Antibody Fv design against a bacterial GIY-YIG domain-containing protein

The target is a bacterial GIY-YIG domain-containing protein, or one domain of it: MYFTYILYSLINNQYYIGCTNNLNDRIKRHNSGKVRSTKSYKPWKLVYKEAYNTLSEARKRESQIKSWHKRATIEKLINGLIV

The starting heavy and light chains, each numbered sequentially: VH: EVQLLESGGGLVQPGGSLRLSCAASGFTFSNYAMSWVRQAPGKGLEWVSTIINSGGNSYDAESVKGRFTISRDNSKNTLYLQMNSLRAEDTAVYYCAKDLGPVEDAGFEDVLDPWGQGTLVTVSS VL: QSALTQPRSVSGSPGQSVTISCTGTRSRNVGNVSVSWYQQHPGKAPKVIIYDFSKRPSGVPDRFSGSKSGNTASLTISGLQAEDEADYYCSASEVKALLFGGGTKVTVL

A model of the two together, with the target as the first chain:
Amino acid sequence: MYFTYILYSLINNQYYIGCTNNLNDRIKRHNSGKVRSTKSYKPWKLVYKEAYNTLSEARKRESQIKSWHKRATIEKLINGLIV
Amino acid sequence: EVQLLESGGGLVQPGGSLRLSCAASGFTFSNYAMSWVRQAPGKGLEWVSTIINSGGNSYDAESVKGRFTISRDNSKNTLYLQMNSLRAEDTAVYYCAKDLGPVEDAGFEDVLDPWGQGTLVTVSS
Amino acid sequence: QSALTQPRSVSGSPGQSVTISCTGTRSRNVGNVSVSWYQQHPGKAPKVIIYDFSKRPSGVPDRFSGSKSGNTASLTISGLQAEDEADYYCSASEVKALLFGGGTKVTVL
């Protein structure tokens, strides 16, 4: 099982989008400072997840969400207003 | 044994102020986010406010935003709720709760465990 | 004005199973957020019994189980016992908030 996920920084209110085959381990790595791009703004809260059968599907969704480049669109997704 | 002990509740008139305290023991207080949740008599649970482990940021329910301020003193293992401009609808038992969600080593989820036994705030003229 | 809808009450006889639903709104789909369940006996503080839809904290009996389907999370109490009579609340984690359902009273007949 693979996940596309969104984290929210509890320090600076930024979103981070990623994918993984082990969601709990990955979030632990973000919050222990083991991920270069997120360590400066820990702690992070998981605010959205989607499950996929393959890594390819999860990465495609991750890229799609990243391509929006808009906080408001990410927030609509999180709130269930868009797909 | 984790213990959370609320205090500072009482009877207050509308427009008044109270400061609630929650004394924490049995865990490393500075590692965890903390929340206040209230329950009006005979009603359900309503989340009030959450503060992150460092105290550097917090989030308030819309119903209390601008009137209530959550804070913490990690050197005293104490969580606070400053309540201003109190209204009759703020009458409730106020619980403090430890967020089991992650410190630096785990995923962050809003799971509240344990809760204190609560302190009653009555806003009445 | 809870964003999470629960039935007001459910009842069952000892040994039976009861299921409590927690349904999000059209604008709040619970299937993509963390959902937890809390038990509250009269005069007592709530206690978490299920988190992240189906996980049980240490010390919670396995007759408590949780699941999700679409916009609905469910708590099932199998082998119903007298001490299970309590109020039950679901909660959903949000970006800047924690939401509670309106609560469900479980009565053991």

All structures and binding outcomes here are in silico predictions, not measurements.

The first candidate, heavy E109->Q / light K96->R, is a better predicted binder than the starting design. In CDR-H3, E109 has no stable contact, whereas Q109 hydrogen bonds to the target's W44 backbone and rests against K45. In CDR-L3, R96 keeps lysine's packing on target Y8 and adds a hydrogen bond to it, though it too sits near the like-charged R71. Either new bond could contribute. This becomes the parent sequence.

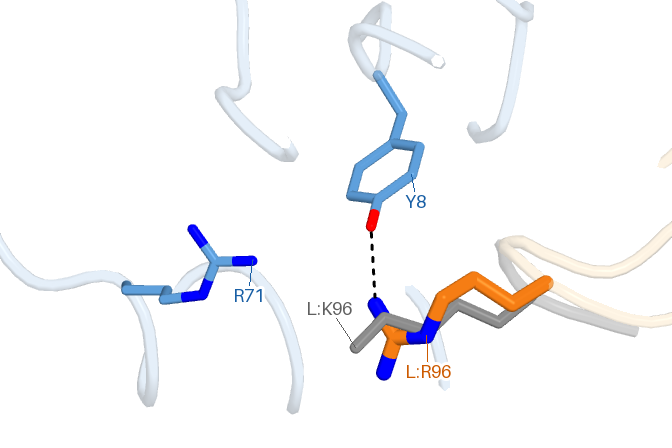
Light K96->R beside target Y8 and R71, with the old side chain gray, the new one orange and target residues blue. In every panel, a dashed line is a polar contact in that particular model; the discussion ignores those that don't recur across predictions.

Heavy P102->F / heavy F108->G greatly outperforms the parent sequence in silico. Neither original CDR-H3 residue holds a steady contact. F102 now lies against target L10, P43 and K45, and G108 forms a backbone-to-backbone hydrogen bond with L46. The ring plausibly covers a nonpolar patch while glycine lets the loop approach the target strand. Heavy Q109 gives up its W44 bond, but light D52 gains one to target N24, and the light A97 backbone one to K45. Both changes are carried forward.

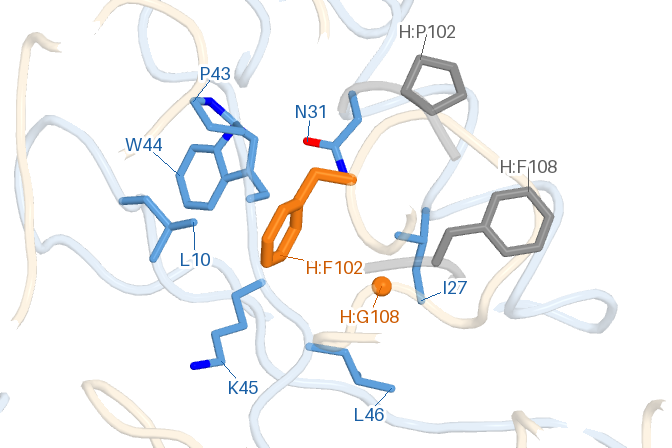
Heavy P102->F / F108->G near target L10, P43, K45 and L46, with the old binder overlaid on the new pose.

With light V33->F / light S93->P, predicted affinity is much lower. F33 in CDR-L1 packs on target V47, which valine only grazes, and position 93 in CDR-L3 remains marginal to K45. Hydrogen bonds from light N32 to the K49 backbone and from light D52 to N24 disappear. Either the bulky ring or the rigid proline may disturb the loops.

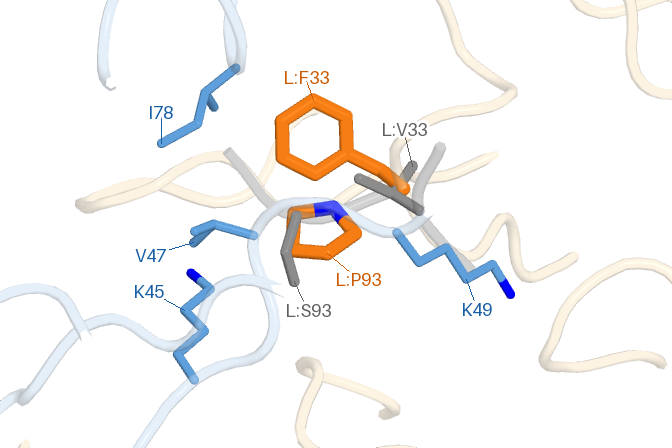
Light V33->F / S93->P with target K45, V47, K49 and I78.

Heavy Q109->E / light R96->K, which restores both starting residues, is predicted to diminish binding sharply. In the parent sequence Q109 now hydrogen bonds to the target's L46 backbone. Glutamate keeps the packing on L46 but loses that bond, perhaps because it lacks an amide donor. K96 likewise touches target Y8 without bonding to it, and heavy Y59 loses its bond to N13. The pair matters, though their separate shares are unresolved.

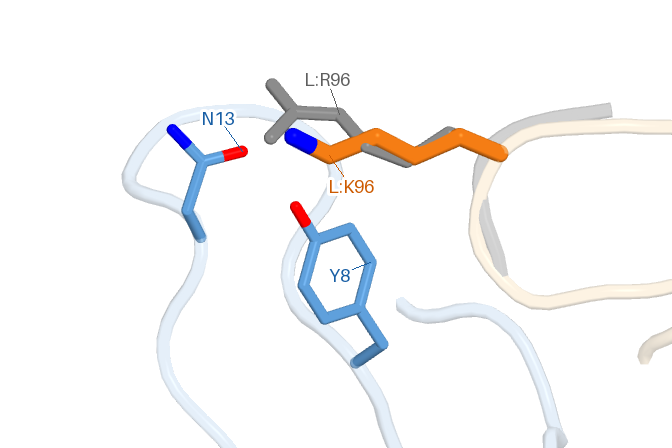
Light R96->K with target Y8 and N13.

Predicted affinity decreases with light S93->E. Serine scarcely reaches target K45, while glutamate packs against it and forms a salt bridge, so the contacts do not explain the result. One possibility is that K45, already paired with heavy D110, offers too little to repay desolvating another carboxylate.

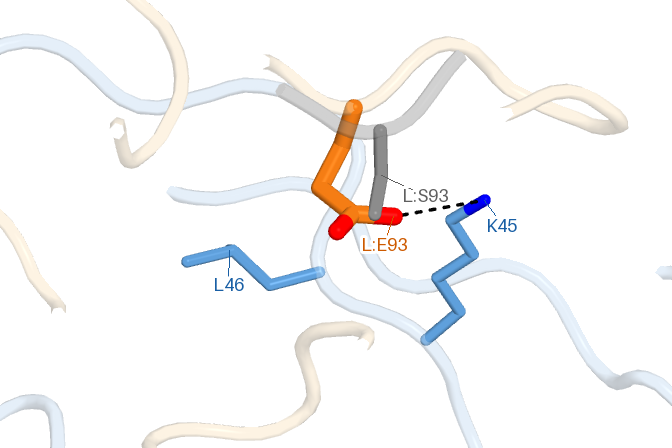
Light S93->E with target K45 and L46.

Heavy N53->W / heavy Q109->M is a far poorer predicted binder. W53 in CDR-H2 turns a glancing contact with target P43 into packing on K42 and P43. M109, however, loses glutamine's hydrogen bond and most of its contact with L46, and heavy Y59 no longer bonds to the L10 backbone. The added surface apparently cannot replace these polar anchors.

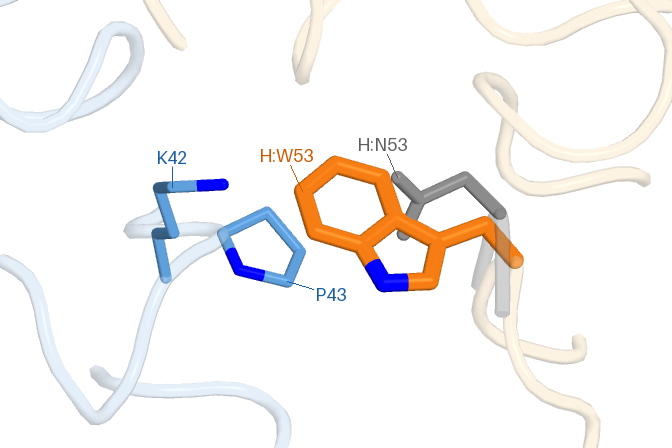
Heavy N53->W with target K42 and P43.

Light R96->I underperforms heavily in silico. Isoleucine still packs on target Y8 and removes the like charge near R71, but it cannot make arginine's hydrogen bond. The light D52 bond to N24 and light A97 bond to K45 also go. This single change suggests that arginine's reach and donors outweigh any repulsion.

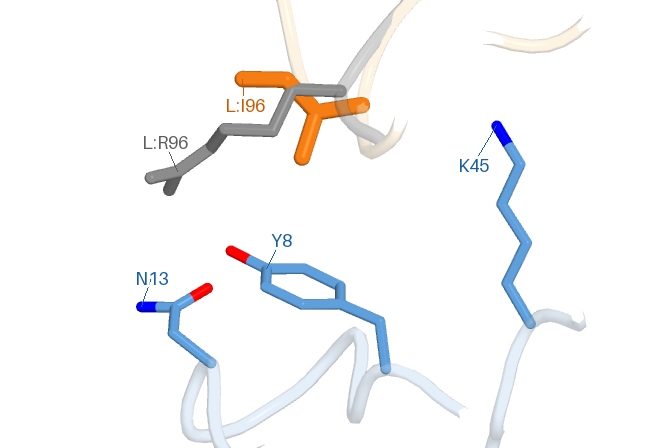
Light R96->I with target Y8, N13 and K45.

Reverting heavy F102->P lowers predicted affinity. The packing on target L10, P43 and K45 gives way to faint contact with N31 and W44, and the light D52 and A97 hydrogen bonds are again lost. This isolates a contribution from phenylalanine, probably through covering a patch that proline cannot span.

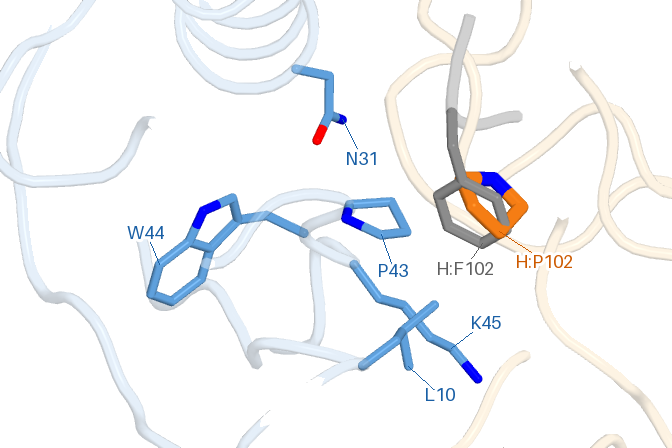
Heavy F102->P with target L10, N31, P43, W44 and K45.

The candidate light V33->I / light E94->S underperforms in silico. Like valine, I33 only brushes target V47 and K49, and S94 in CDR-L3 retains the backbone hydrogen bond to K45. Light A97 loses its own K45 bond, but the contacts at the changed positions offer no explanation.

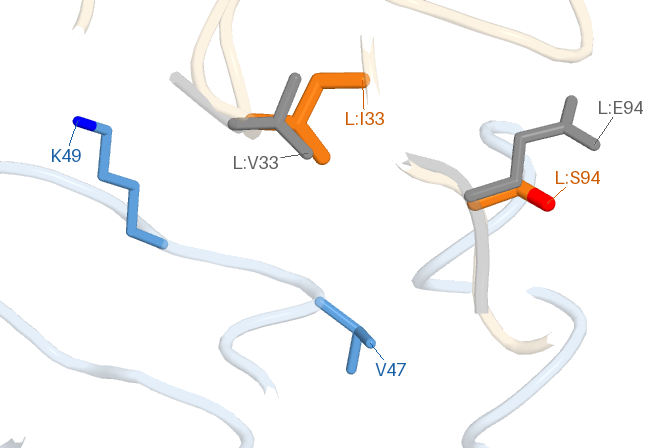
Light V33->I / E94->S with target V47 and K49.

For light V33->A / light R96->K, predicted affinity is lower. A33 gains a backbone hydrogen bond to target K49, while neighboring light N32 loses one. K96 drops the bond to Y8 and hardly touches the ring, and the light D52 and A97 bonds vanish. This fits a preference for arginine at 96, although alanine may share the cost.

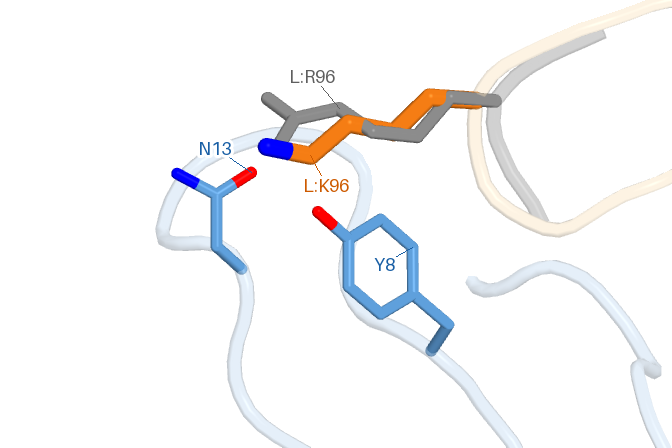
Light R96->K with target Y8 and N13.

Heavy G107->N / light E94->V is predicted to diminish binding substantially. Position 107 in CDR-H3 skims target N24, I27 and L46 before and after, and V94 keeps the backbone bond to K45. Heavy E104 gains contact with target S32 as light D52 loses N24. These small differences do not account for so large a drop.

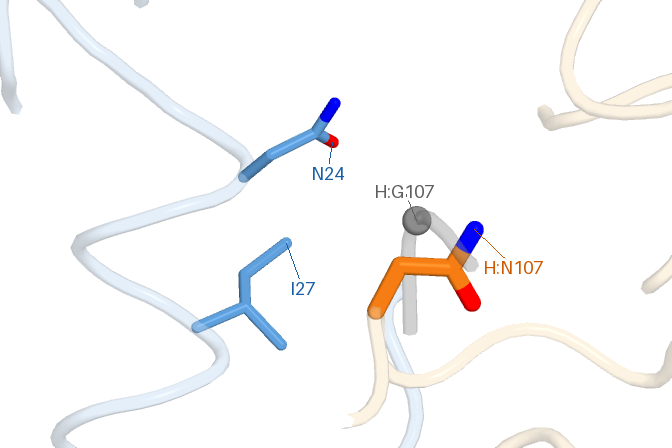
Heavy G107->N with target N24 and I27.

Heavy F102->P / heavy G108->Y is a poorer predicted binder. Neither new residue holds a steady contact, so both the packing on target L10, P43 and K45 and the backbone bond to L46 are gone. Heavy Y59 and light N32 and D52 also lose hydrogen bonds. Since P102 alone already underperforms, the cost of tyrosine is unclear.

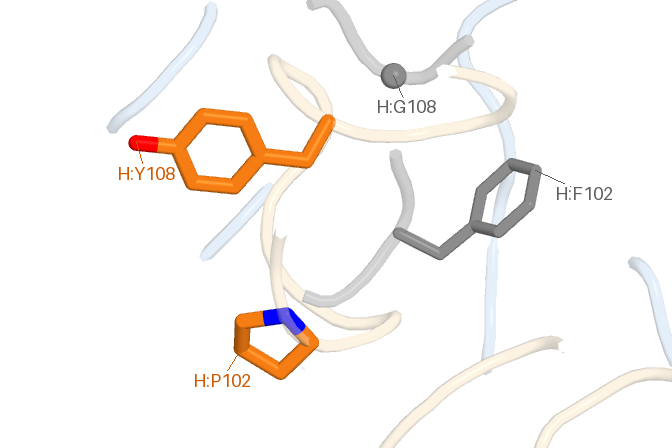
Heavy F102->P / G108->Y, with the old binder overlaid on the new pose and no target residue close enough to draw.

Predicted affinity falls steeply with light A97->W. The alanine backbone in CDR-L3 hydrogen bonds to target K45, whereas tryptophan makes only slight contact there. The indole may be too large for the loop to stay seated.

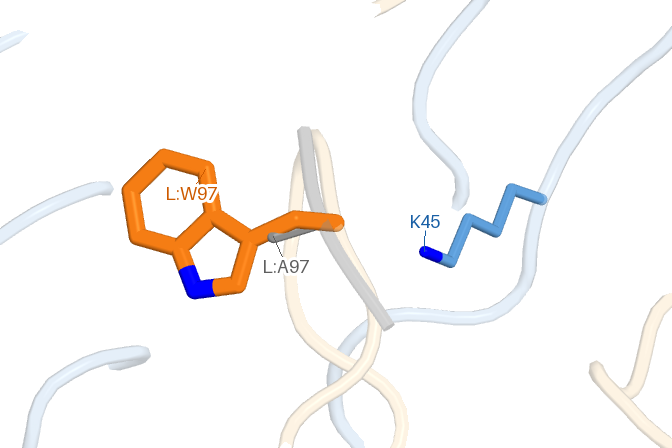
Light A97->W with target K45.

Heavy G108->Y / light N32->I underperforms the parent sequence in silico. Y108 loses the backbone bond to target L46, and I32 in CDR-L1 loses asparagine's packing on Y48 and hydrogen bonding with K49. The pose shifts, bringing light V33 onto L46, V47 and Y48 while heavy F102 leaves its patch. The two original residues may help fix the orientation along this strand.

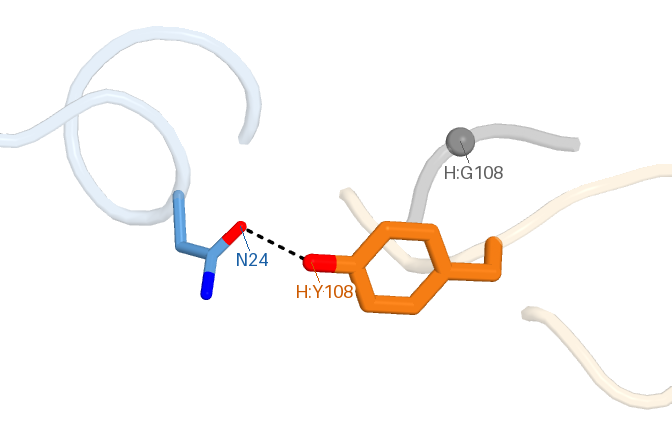
Heavy G108->Y near target N24, with the old binder overlaid on the new pose.

With heavy D110->W, predicted affinity decreases. This CDR-H3 position trades a salt bridge with target K45 for packing on L10 and K45. Heavy F102 also gains contact with N31, and light V95 with Y15, so the charge pairing seems worth more than the extra packing.

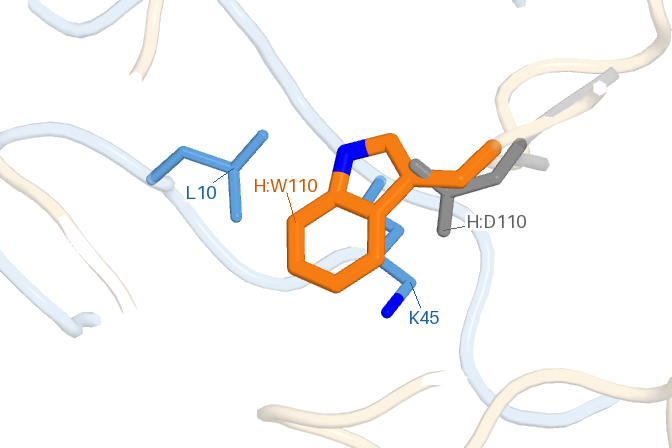
Heavy D110->W with target L10 and K45.

Light F53->W leaves predicted affinity about the same. Both CDR-L2 rings merely graze target K49, which suggests a peripheral position. Light S93 gains packing on K45 while light A97 loses its bond there. The parent sequence is kept.

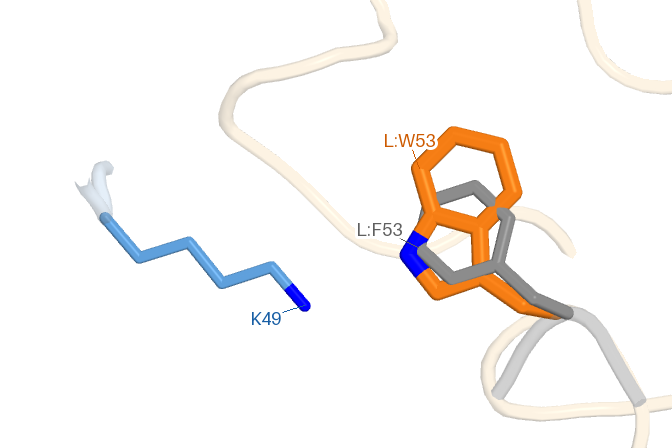
Light F53->W with target K49.

Light G31->L is predicted to boost binding. Glycine lightly touches target K49 and leucine has no stable contact, so the benefit looks indirect, perhaps from reshaping CDR-L1. Light R28 now packs on target G80 and bonds to its backbone, and light N29 bonds to the L77 backbone. Light N32 loses its backbone-to-backbone bond with K49, and light A97 its bond to K45. The change is carried forward.

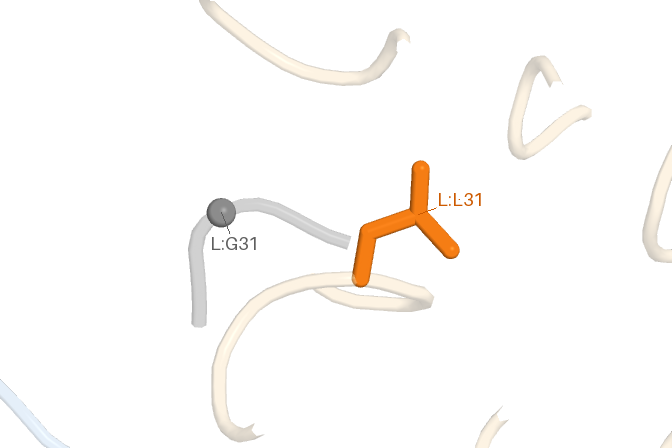
Light G31->L, with the old binder overlaid on the new pose and no target residue close enough to draw.

The best design combines heavy P102->F / F108->G / E109->Q with light G31->L / K96->R. It is a far better predicted binder than the starting design, with a confidently modelled interface.

Its sequences are: VH: EVQLLESGGGLVQPGGSLRLSCAASGFTFSNYAMSWVRQAPGKGLEWVSTIINSGGNSYDAESVKGRFTISRDNSKNTLYLQMNSLRAEDTAVYYCAKDLGFVEDAGGQDVLDPWGQGTLVTVSS VL: QSALTQPRSVSGSPGQSVTISCTGTRSRNVLNVSVSWYQQHPGKAPKVIIYDFSKRPSGVPDRFSGSKSGNTASLTISGLQAEDEADYYCSASEVRALLFGGGTKVTVL

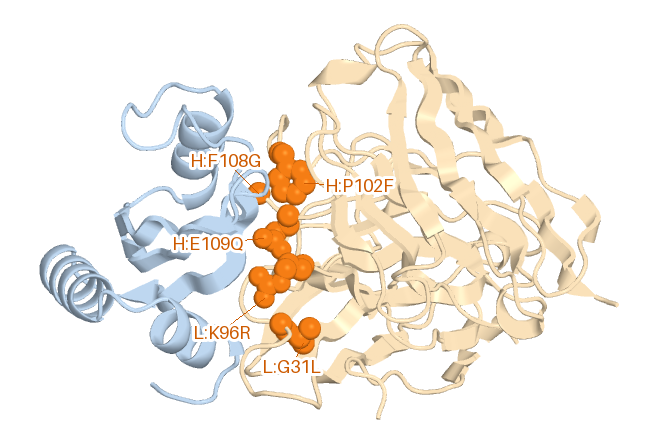
The final complex, with the target pale blue, the binder pale orange and side chains that differ from the start as orange spheres.

The predictions favor a binder that follows the target's W44 to K49 strand with hydrogen bonds. Heavy G108 and Q109 engage the L46 backbone, the light E94 and V95 backbones engage K45, and light N32 engages K49. Glycine at heavy 108, an amide at heavy 109 and asparagine at light 32 suit this arrangement, though each is tested only alongside another change.

Single changes support an aromatic ring at heavy 102 over target L10 and P43, an acid at heavy 110 for K45, arginine at light 96 for Y8, and a small residue at light 97. Leucine at light 31 appears to help its loop reach the target's C-terminal backbone. Heavy I52, N57 and Y59 surround L10, and light V33 and V95 pack on V47.

The predictions disfavor trading polar anchors for hydrophobic bulk, adding an acid at light 93, and crowding light 97. Every candidate altering light V33 or E94 also underperforms in silico, though never with that change alone. An added contact is no assurance of higher predicted affinity.